Stepwise edits to a nanobody against a DUF4252 domain-containing protein

The target was a DUF4252 domain-containing protein from Candidatus Marinimicrobia; the sequence shown may be one domain of it.

Target sequence: MKNKRLINLSILLLVLLFSNATQANEFAFFNNVQKVFRTQGLHVSYDHMKFVQEGEKRHFMLTLESRRTDIDRVMLVGFYASGIAIQRTNENVDGVNISLTISRKDDERILISAKTKDILSLLNKKISTNQFVSSKVSWY

Starting nanobody, numbered sequentially along the chain: DVQLQESGGGLVQAGGSLRLSCAASGSLSDFLTVGWWRQAPGKEREFVARIFAGGLTYLADSVKGRFTISIDSAENTLALQMNRLKPEDTAVYYCFAALVDEYWGQGTQVTVSS

In silico complex, binder last:
Amino acid sequence: MKNKRLINLSILLLVLLFSNATQANEFAFFNNVQKVFRTQGLHVSYDHMKFVQEGEKRHFMLTLESRRTDIDRVMLVGFYASGIAIQRTNENVDGVNISLTISRKDDERILISAKTKDILSLLNKKISTNQFVSSKVSWY
Amino acid sequence: DVQLQESGGGLVQAGGSLRLSCAASGSLSDFLTVGWWRQAPGKEREFVARIFAGGLTYLADSVKGRFTISIDSAENTLALQMNRLKPEDTAVYYCFAALVDEYWGQGTQVTVSS
């Protein structure tokens, strides 16, 4: 009875420590995303960033707004920012999904995705920006 | 830490041309944005031109059709070709580069006499 209670308290303490570390990593991730957006004259709030688990795959989700004439830039800022955050925090992210709302057309939404490996290849200059956009980005 | 150094400023008559250059101690291709800003006496620093990743260029409306921005990858320099200069273009011109952090040059003076 005492040993079982002590084991349960130790498990609870480990869960609390892991939960705090996980939340701190998420804030560090989001902060790195915001840093890149800020240098580009853009902003994304924490409420528009989240991790989504689908089976064994974990995705980072960005919800962004863009003018139609600025879609490529906003999308690329999103992927660059996500890649930087992945590298700096070592978060386990299999891909990045961007939900992009077109300004002044609230019903129009574009879903854009790329795999983490391809985003990191872009950051490490293993593939060109044009090659990334044309062959590694999925549009929905 | 990246160091940026501008050159090519000077005095020029209205209607003339000038070419600014910016040398970087690190690779310009490592940045998401590189560009030029300017500050006239008594005014806020204002955007002039930038190159975004993938080669997309953006120019302020006040300089469209007159200024051209480019990168010389071999020399690792950013350039601003300024044509049909006006007295209103008189300012200190700053080189700018950013990804996670922002880096600024010391500035080069451009003076356009009427």

Every structure and every binding outcome in these notes was inferred by computer; nothing was measured.

Step 1. The edit was L32F, in CDR1 of the binder. Relative to the running best, here the starting nanobody, L32F was predicted to strongly disfavor complex formation with the target. L32 had rested against Q40, V77 and Y80, on a helical face of the target. F32 kept all three neighbors and also reached the target's R73 and L76, while the binder's own F52 lost its contact with L76. More contacts therefore came with a much poorer prediction. Phenylalanine is bulkier than leucine, and one inference is that the extra size was not well accommodated here. L32F was dropped, and the starting nanobody remained the running best.

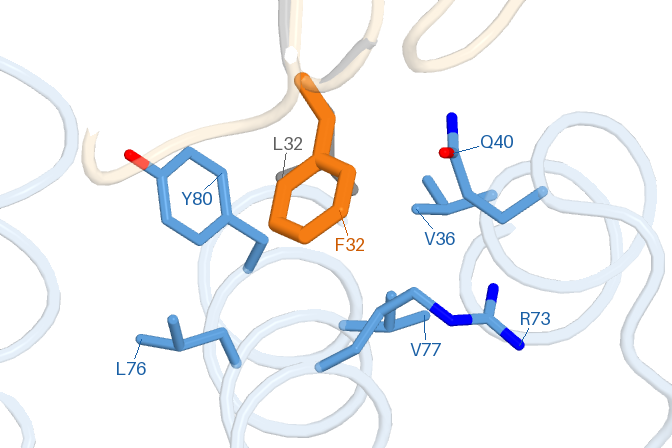
Close-up of L32F, with the old side chain in gray, the new one in orange and target residues V36, Q40, R73, L76, V77 and Y80 in blue. In every panel, a dashed line is a polar contact in that particular model; the text goes by what most predictions agree on, which may be fewer bonds.

Step 2. The edit was S29R, also in CDR1. With S29R, the binder was predicted to hold the target more firmly. S29 had made only slight contact with K125, a lysine in a target loop. R29 lay properly against that lysine. Elsewhere, the binder's E102 in CDR3 lost its touch on the target's T39. Arginine and lysine are both positively charged, so attraction between charges cannot be the reason for the gain. The longer side chain did add contact, but the contacts alone do not establish why the prediction improved. S29R was carried forward, and the running best became the starting nanobody plus S29R.

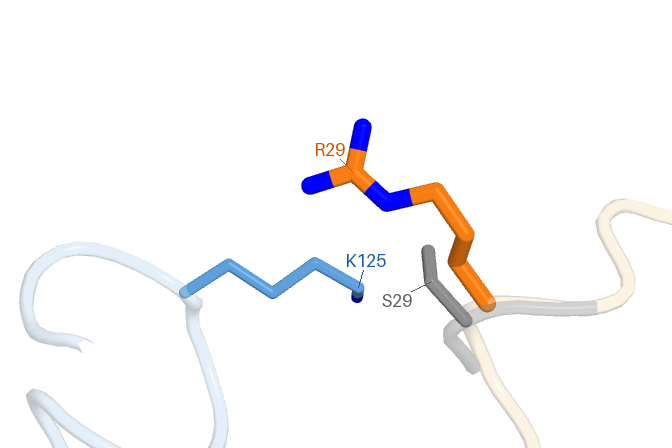
Close-up of S29R, with the old side chain in gray, the new one in orange and target residue K125 in blue.

Step 3. The edit was R29Y, at the position just changed. CDR1 edit R29Y in the binder — predicted to leave binding to the target about as it was. R29 had lain against the target's K125 through its side chain. In the model with Y29, the contact listed was instead a hydrogen bond from the binder's backbone to K125, and E102 regained its touch on T39. The swap exchanged a charged side chain for an aromatic one without a clear change in the prediction. Since a backbone bond does not depend directly on side-chain chemistry, it may have made up for the contact that was lost. R29Y was not carried forward, and R29 stayed.

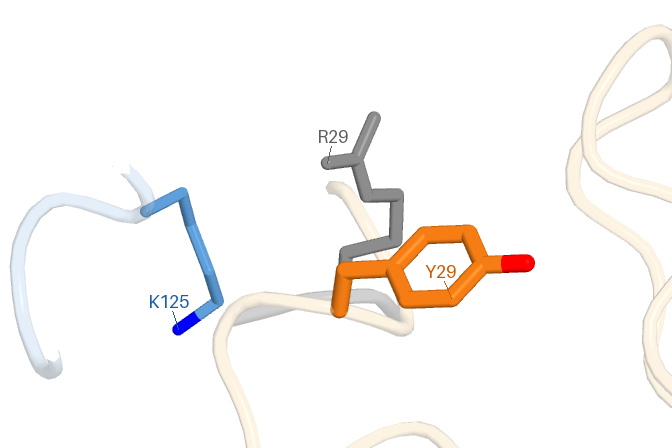
Close-up of R29Y, with the old side chain in gray, the new one in orange and target residue K125 in blue.

Step 4. The edit was L32M, in CDR1. Relative to the running best, L32M was predicted to disfavor complex formation with the target by a wide margin. L32 had touched Q40, V77 and Y80 of the target. M32 touched the same three and added L76, and the binder's E102 again met T39. The contact list grew, so it does not explain the drop. Both side chains are nonpolar, but methionine is longer, unbranched and more flexible, and it may have settled less well than the compact, branched leucine. L32M was dropped, and L32 stayed.

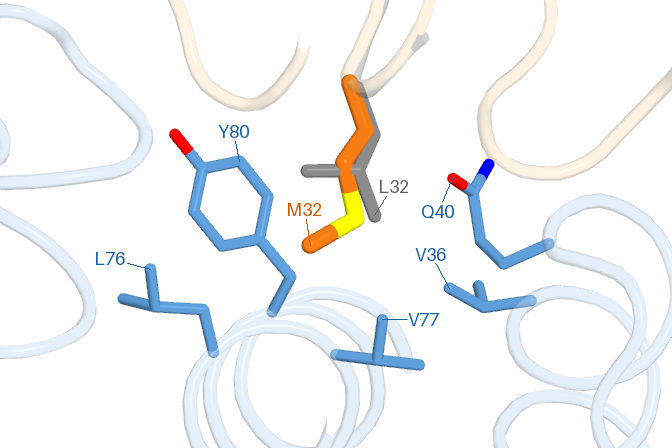
Close-up of L32M, with the old side chain in gray, the new one in orange and target residues V36, Q40, L76, V77 and Y80 in blue.

Step 5. The edit was L56K, in CDR2. With L56K, the binder was predicted to hold the target less firmly. L56 had only grazed L76, a nonpolar residue on a target helix, and K56 kept no steady contact with the target at all. The binder's A53, close by in the same loop, also lost a backbone hydrogen bond to the target's T129, while E102 gained contact with T39. A plausible reading is that a charged lysine was a poorer neighbor for L76 than a nonpolar leucine. L56K was dropped, and L56 stayed.

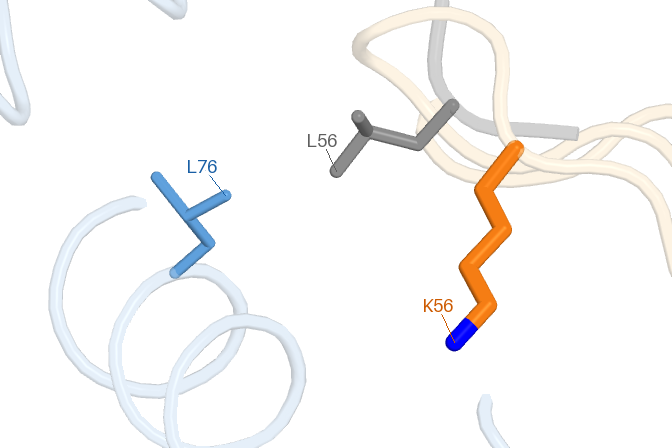
Close-up of L56K, with the old side chain in gray, the new one in orange and target residue L76 in blue.

Step 6. The edit was G55V, in CDR2. Loop edit G55V in the binder — predicted to strengthen binding to the target. G55, which has no side chain beyond a hydrogen, had made no steady contact. V55 lay against T129, in a target helix. E102 also came into contact with T39, but the salt bridge between the binder's D30 and the target's K125 was lost. The likely benefit was a small nonpolar side chain filling a place where there had been none, enough to outweigh the missing salt bridge. G55V was carried forward, and the running best now held S29R plus G55V.

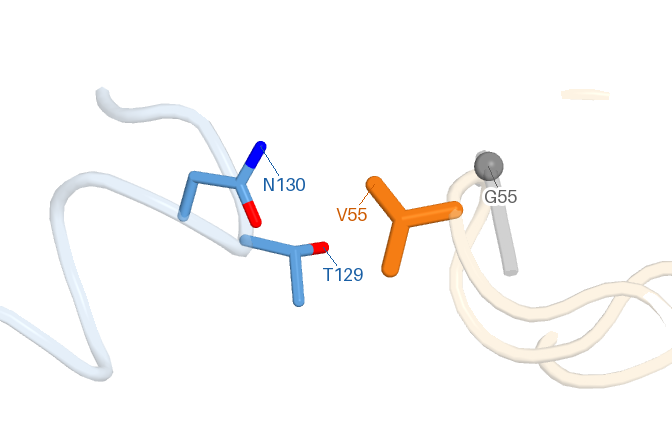
Close-up of G55V, with the old side chain in gray, the new one in orange and target residues T129 and N130 in blue.

Step 7. The edit was L32S, in CDR1. Relative to the running best, L32S was predicted to strongly disfavor complex formation with the target. L32 had rested against Q40, V77 and Y80. For S32, the model could not place the binder on the target with confidence, so there are no new contacts to read. Serine is smaller than leucine and polar, and it probably could not replace the nonpolar contact made with V77 and Y80. L32S was dropped, and L32 stayed.

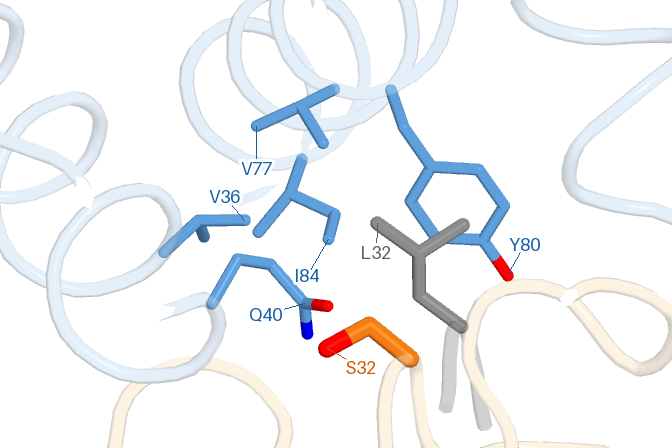
Close-up of L32S, with the old side chain in gray, the new one in orange and target residues V36, Q40, V77, Y80 and I84 in blue.

Step 8. The edit was L32K, at the same CDR1 position. With L32K, the binder was predicted to hold the target much less firmly. The contacts at stake were again those of L32 with the target's Q40, V77 and Y80. As with serine, no trustworthy placement of the variant came out of the modelling, so what K32 would touch is unknown. Lysine is long enough to reach, but it carries a positive charge, which was probably ill suited to a spot lined partly by V77 and Y80. L32K was dropped, and L32 stayed.

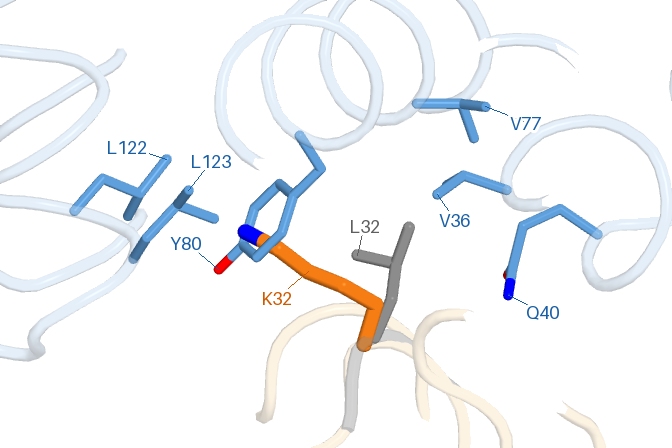
Close-up of L32K laid onto the earlier design's pose, with the old side chain in gray, the new one in orange and target residues V36, Q40, V77, Y80, L122 and L123 in blue.

Step 9. The edit was F52E, in CDR2. CDR2 edit F52E in the binder — predicted to leave binding to the target roughly unchanged. F52 had lain across R73, L76 and V77 on a target helix. E52 gave up L76 and V77 but stayed against R73 and formed a salt bridge with it. The binder's L56 also gained contact with the target's D72 and R73. The attraction between glutamate and arginine may have offset the nonpolar contact that was lost. F52E was not carried forward, and F52 stayed.

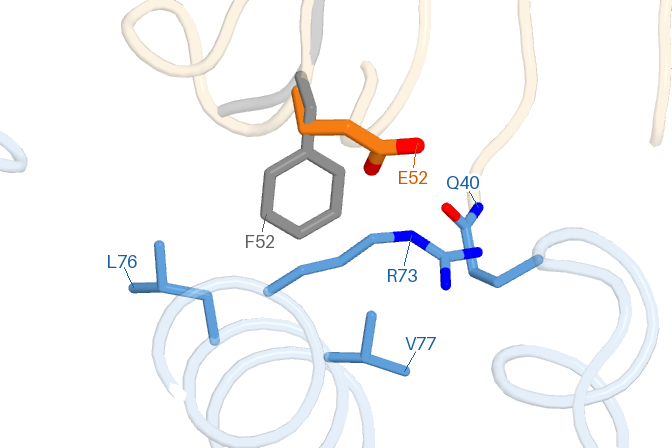
Close-up of F52E, with the old side chain in gray, the new one in orange and target residues Q40, R73, L76 and V77 in blue.

Step 10. The edit was F52R, at the same CDR2 position. Relative to the running best, F52R was predicted to disfavor complex formation with the target, and strongly. F52's contacts with L76 and V77 were lost. R52 still touched the target's R73 and made a hydrogen bond to Q40, while L56 gained contact with R73 and L99 with V36. Those gains did not rescue the prediction. R52 placed a positive charge close to the positive charge of R73, and repulsion between them is the likeliest reason. F52R was dropped, and F52 stayed.

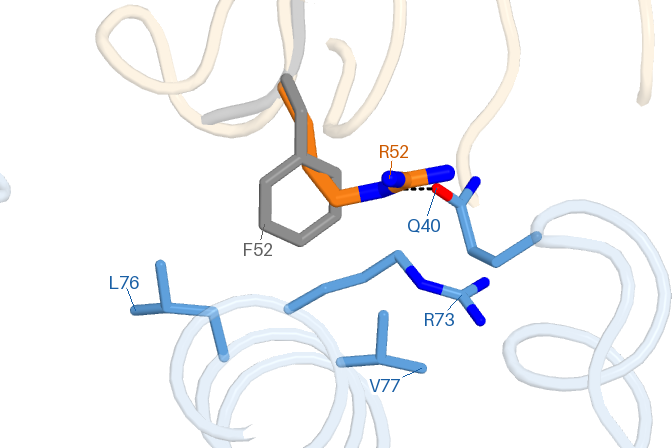
Close-up of F52R, with the old side chain in gray, the new one in orange and target residues Q40, R73, L76 and V77 in blue.

Step 11. The edit was T33S, in CDR1. With T33S, the binder was predicted to hold the target about as firmly as before. T33 had made a hydrogen bond to the target's Q40, and S33 made one too. Serine lacks threonine's methyl group but keeps the hydroxyl, and keeping that polar group may be why little changed. T33S was not carried forward, and T33 stayed.

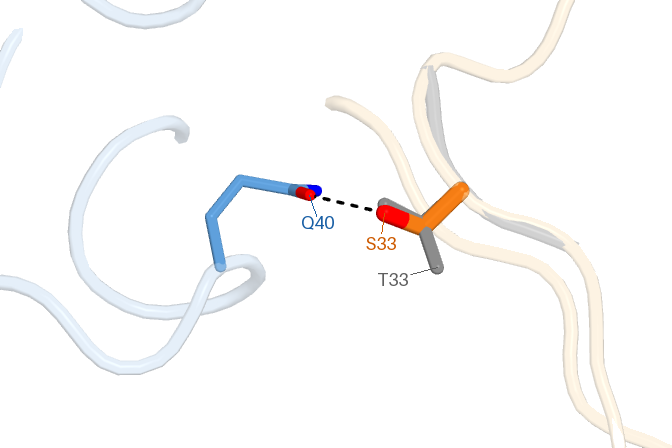
Close-up of T33S, with the old side chain in gray, the new one in orange and target residue Q40 in blue.

Step 12. The edit was T33L, at the same position. CDR1 edit T33L in the binder — predicted to weaken binding to the target severely. The hydrogen bond from T33 to Q40 disappeared, and L33 merely lay against that glutamine. The binder's A98 gained contact with the target's T39, without evident benefit. Leucine has no polar group in its side chain, so it could not satisfy Q40 as threonine had, and its greater bulk may also have counted against it. T33L was dropped, and T33 stayed.

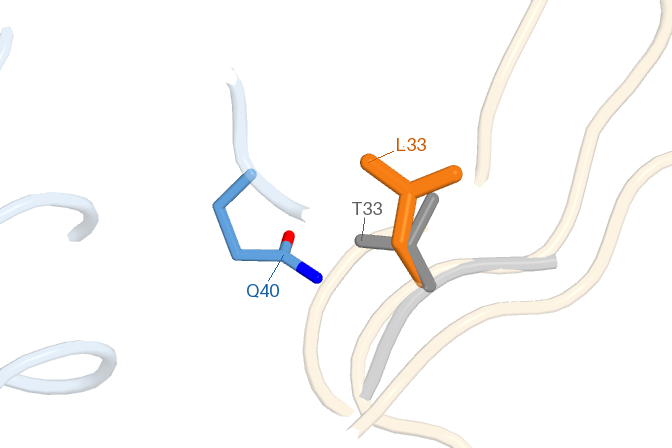
Close-up of T33L, with the old side chain in gray, the new one in orange and target residue Q40 in blue.

Step 13. The edit was F52V, in CDR2. Relative to the running best, F52V was predicted to favor complex formation with the target. F52 had touched R73, L76 and V77, and V52 kept only R73. Around it, however, the binder's R50 gained contact with R73, A53 with T129 and L56 with D72. Valine is much smaller than phenylalanine, and it may have given these neighbors room to meet the target. F52V was carried forward, and the running best now held S29R, G55V and F52V.

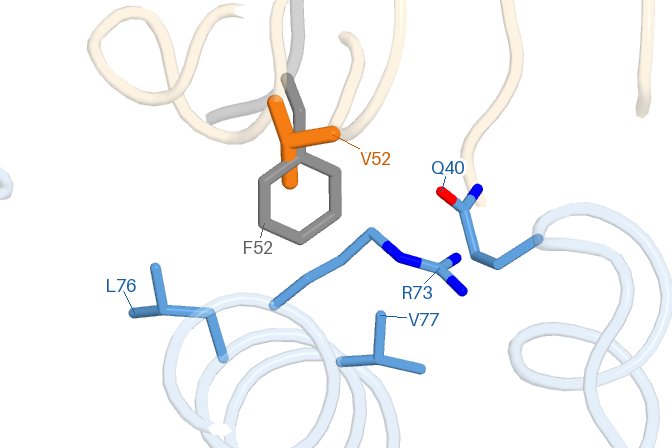
Close-up of F52V, with the old side chain in gray, the new one in orange and target residues Q40, R73, L76 and V77 in blue.

Step 14. The edit was R29A, in CDR1. With R29A, the binder was predicted to hold the target about as firmly as before. In the running best, R29 touched the target's K125 with its side chain and also made a backbone hydrogen bond to it. A29 lost the side-chain contact but kept the backbone bond, which may be why so little changed. R29A was not carried forward, and R29 stayed.

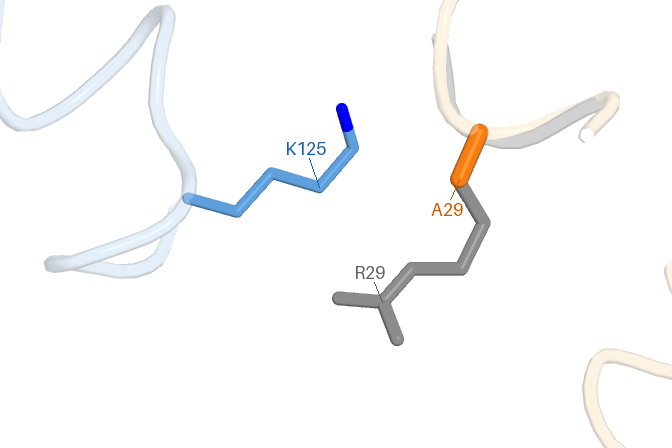
Close-up of R29A, with the old side chain in gray, the new one in orange and target residue K125 in blue.

Step 15. The edit was V100Y, in CDR3. CDR3 edit V100Y in the binder — predicted to leave binding to the target much as it was. V100 had lain against K35, I84 and R88 of the target. Y100 kept those contacts, added N32 of the target, and made hydrogen bonds to N32 and R88. The binder's L99 also reached Y80, and its D101 formed a salt bridge with K35. The contacts do not explain why so many additions brought no clear gain. V100Y was not carried forward, and V100 stayed.

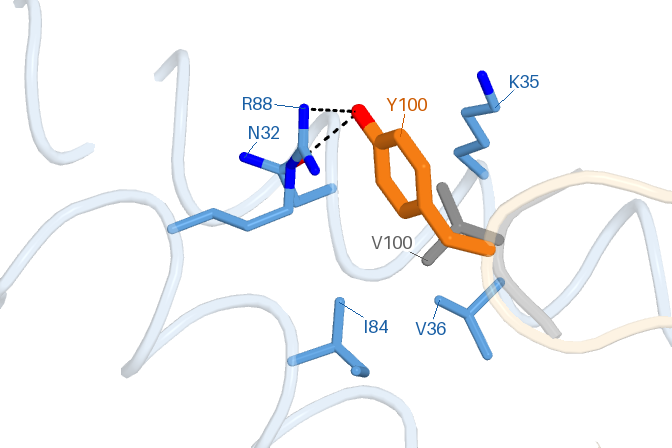
Close-up of V100Y, with the old side chain in gray, the new one in orange and target residues N32, K35, V36, I84 and R88 in blue.

The overall best was therefore the starting nanobody with S29R + G55V + F52V, predicted to bind far better than the start.

Final sequence: DVQLQESGGGLVQAGGSLRLSCAASGSLRDFLTVGWWRQAPGKEREFVARIVAGVLTYLADSVKGRFTISIDSAENTLALQMNRLKPEDTAVYYCFAALVDEYWGQGTQVTVSS

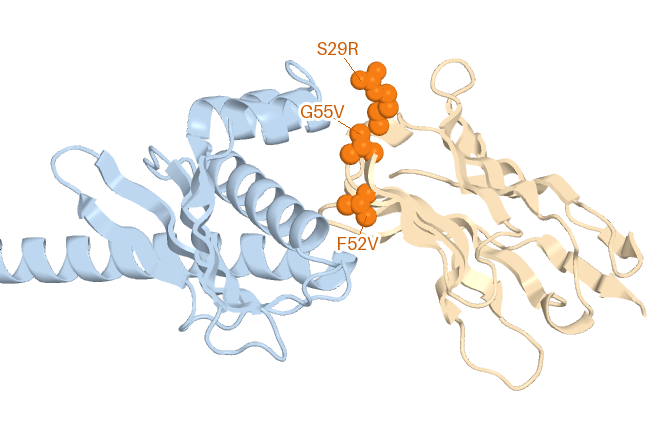
The whole final complex, with the target in pale blue, the binder in pale orange and the side chains that differ from the start as orange spheres.

What the predictions favor for this target is a nonpolar CDR1 anchor, a polar partner beside it and a compact CDR2. Position 32 was the strictest: leucine against Q40, V77 and Y80 was preferred to phenylalanine, methionine, serine and lysine alike, so extra contacts there were no guide to success. Position 33 wants a small side chain with a hydroxyl to bond with Q40; threonine and serine served about equally, and leucine did not.

At position 52, beside R73, valine was favored, glutamate matched phenylalanine, and arginine is to be avoided. A small nonpolar residue at 55 suits T129, and leucine at 56 was preferred to lysine. Position 29 is more forgiving: arginine improved on serine in the first background, yet tyrosine and later alanine did about as well as arginine, so its side chain need not be charged. In CDR3, A98, L99, V100 and E102 complete the modelled interface, but only V100 was tested, and tyrosine there was neither better nor worse.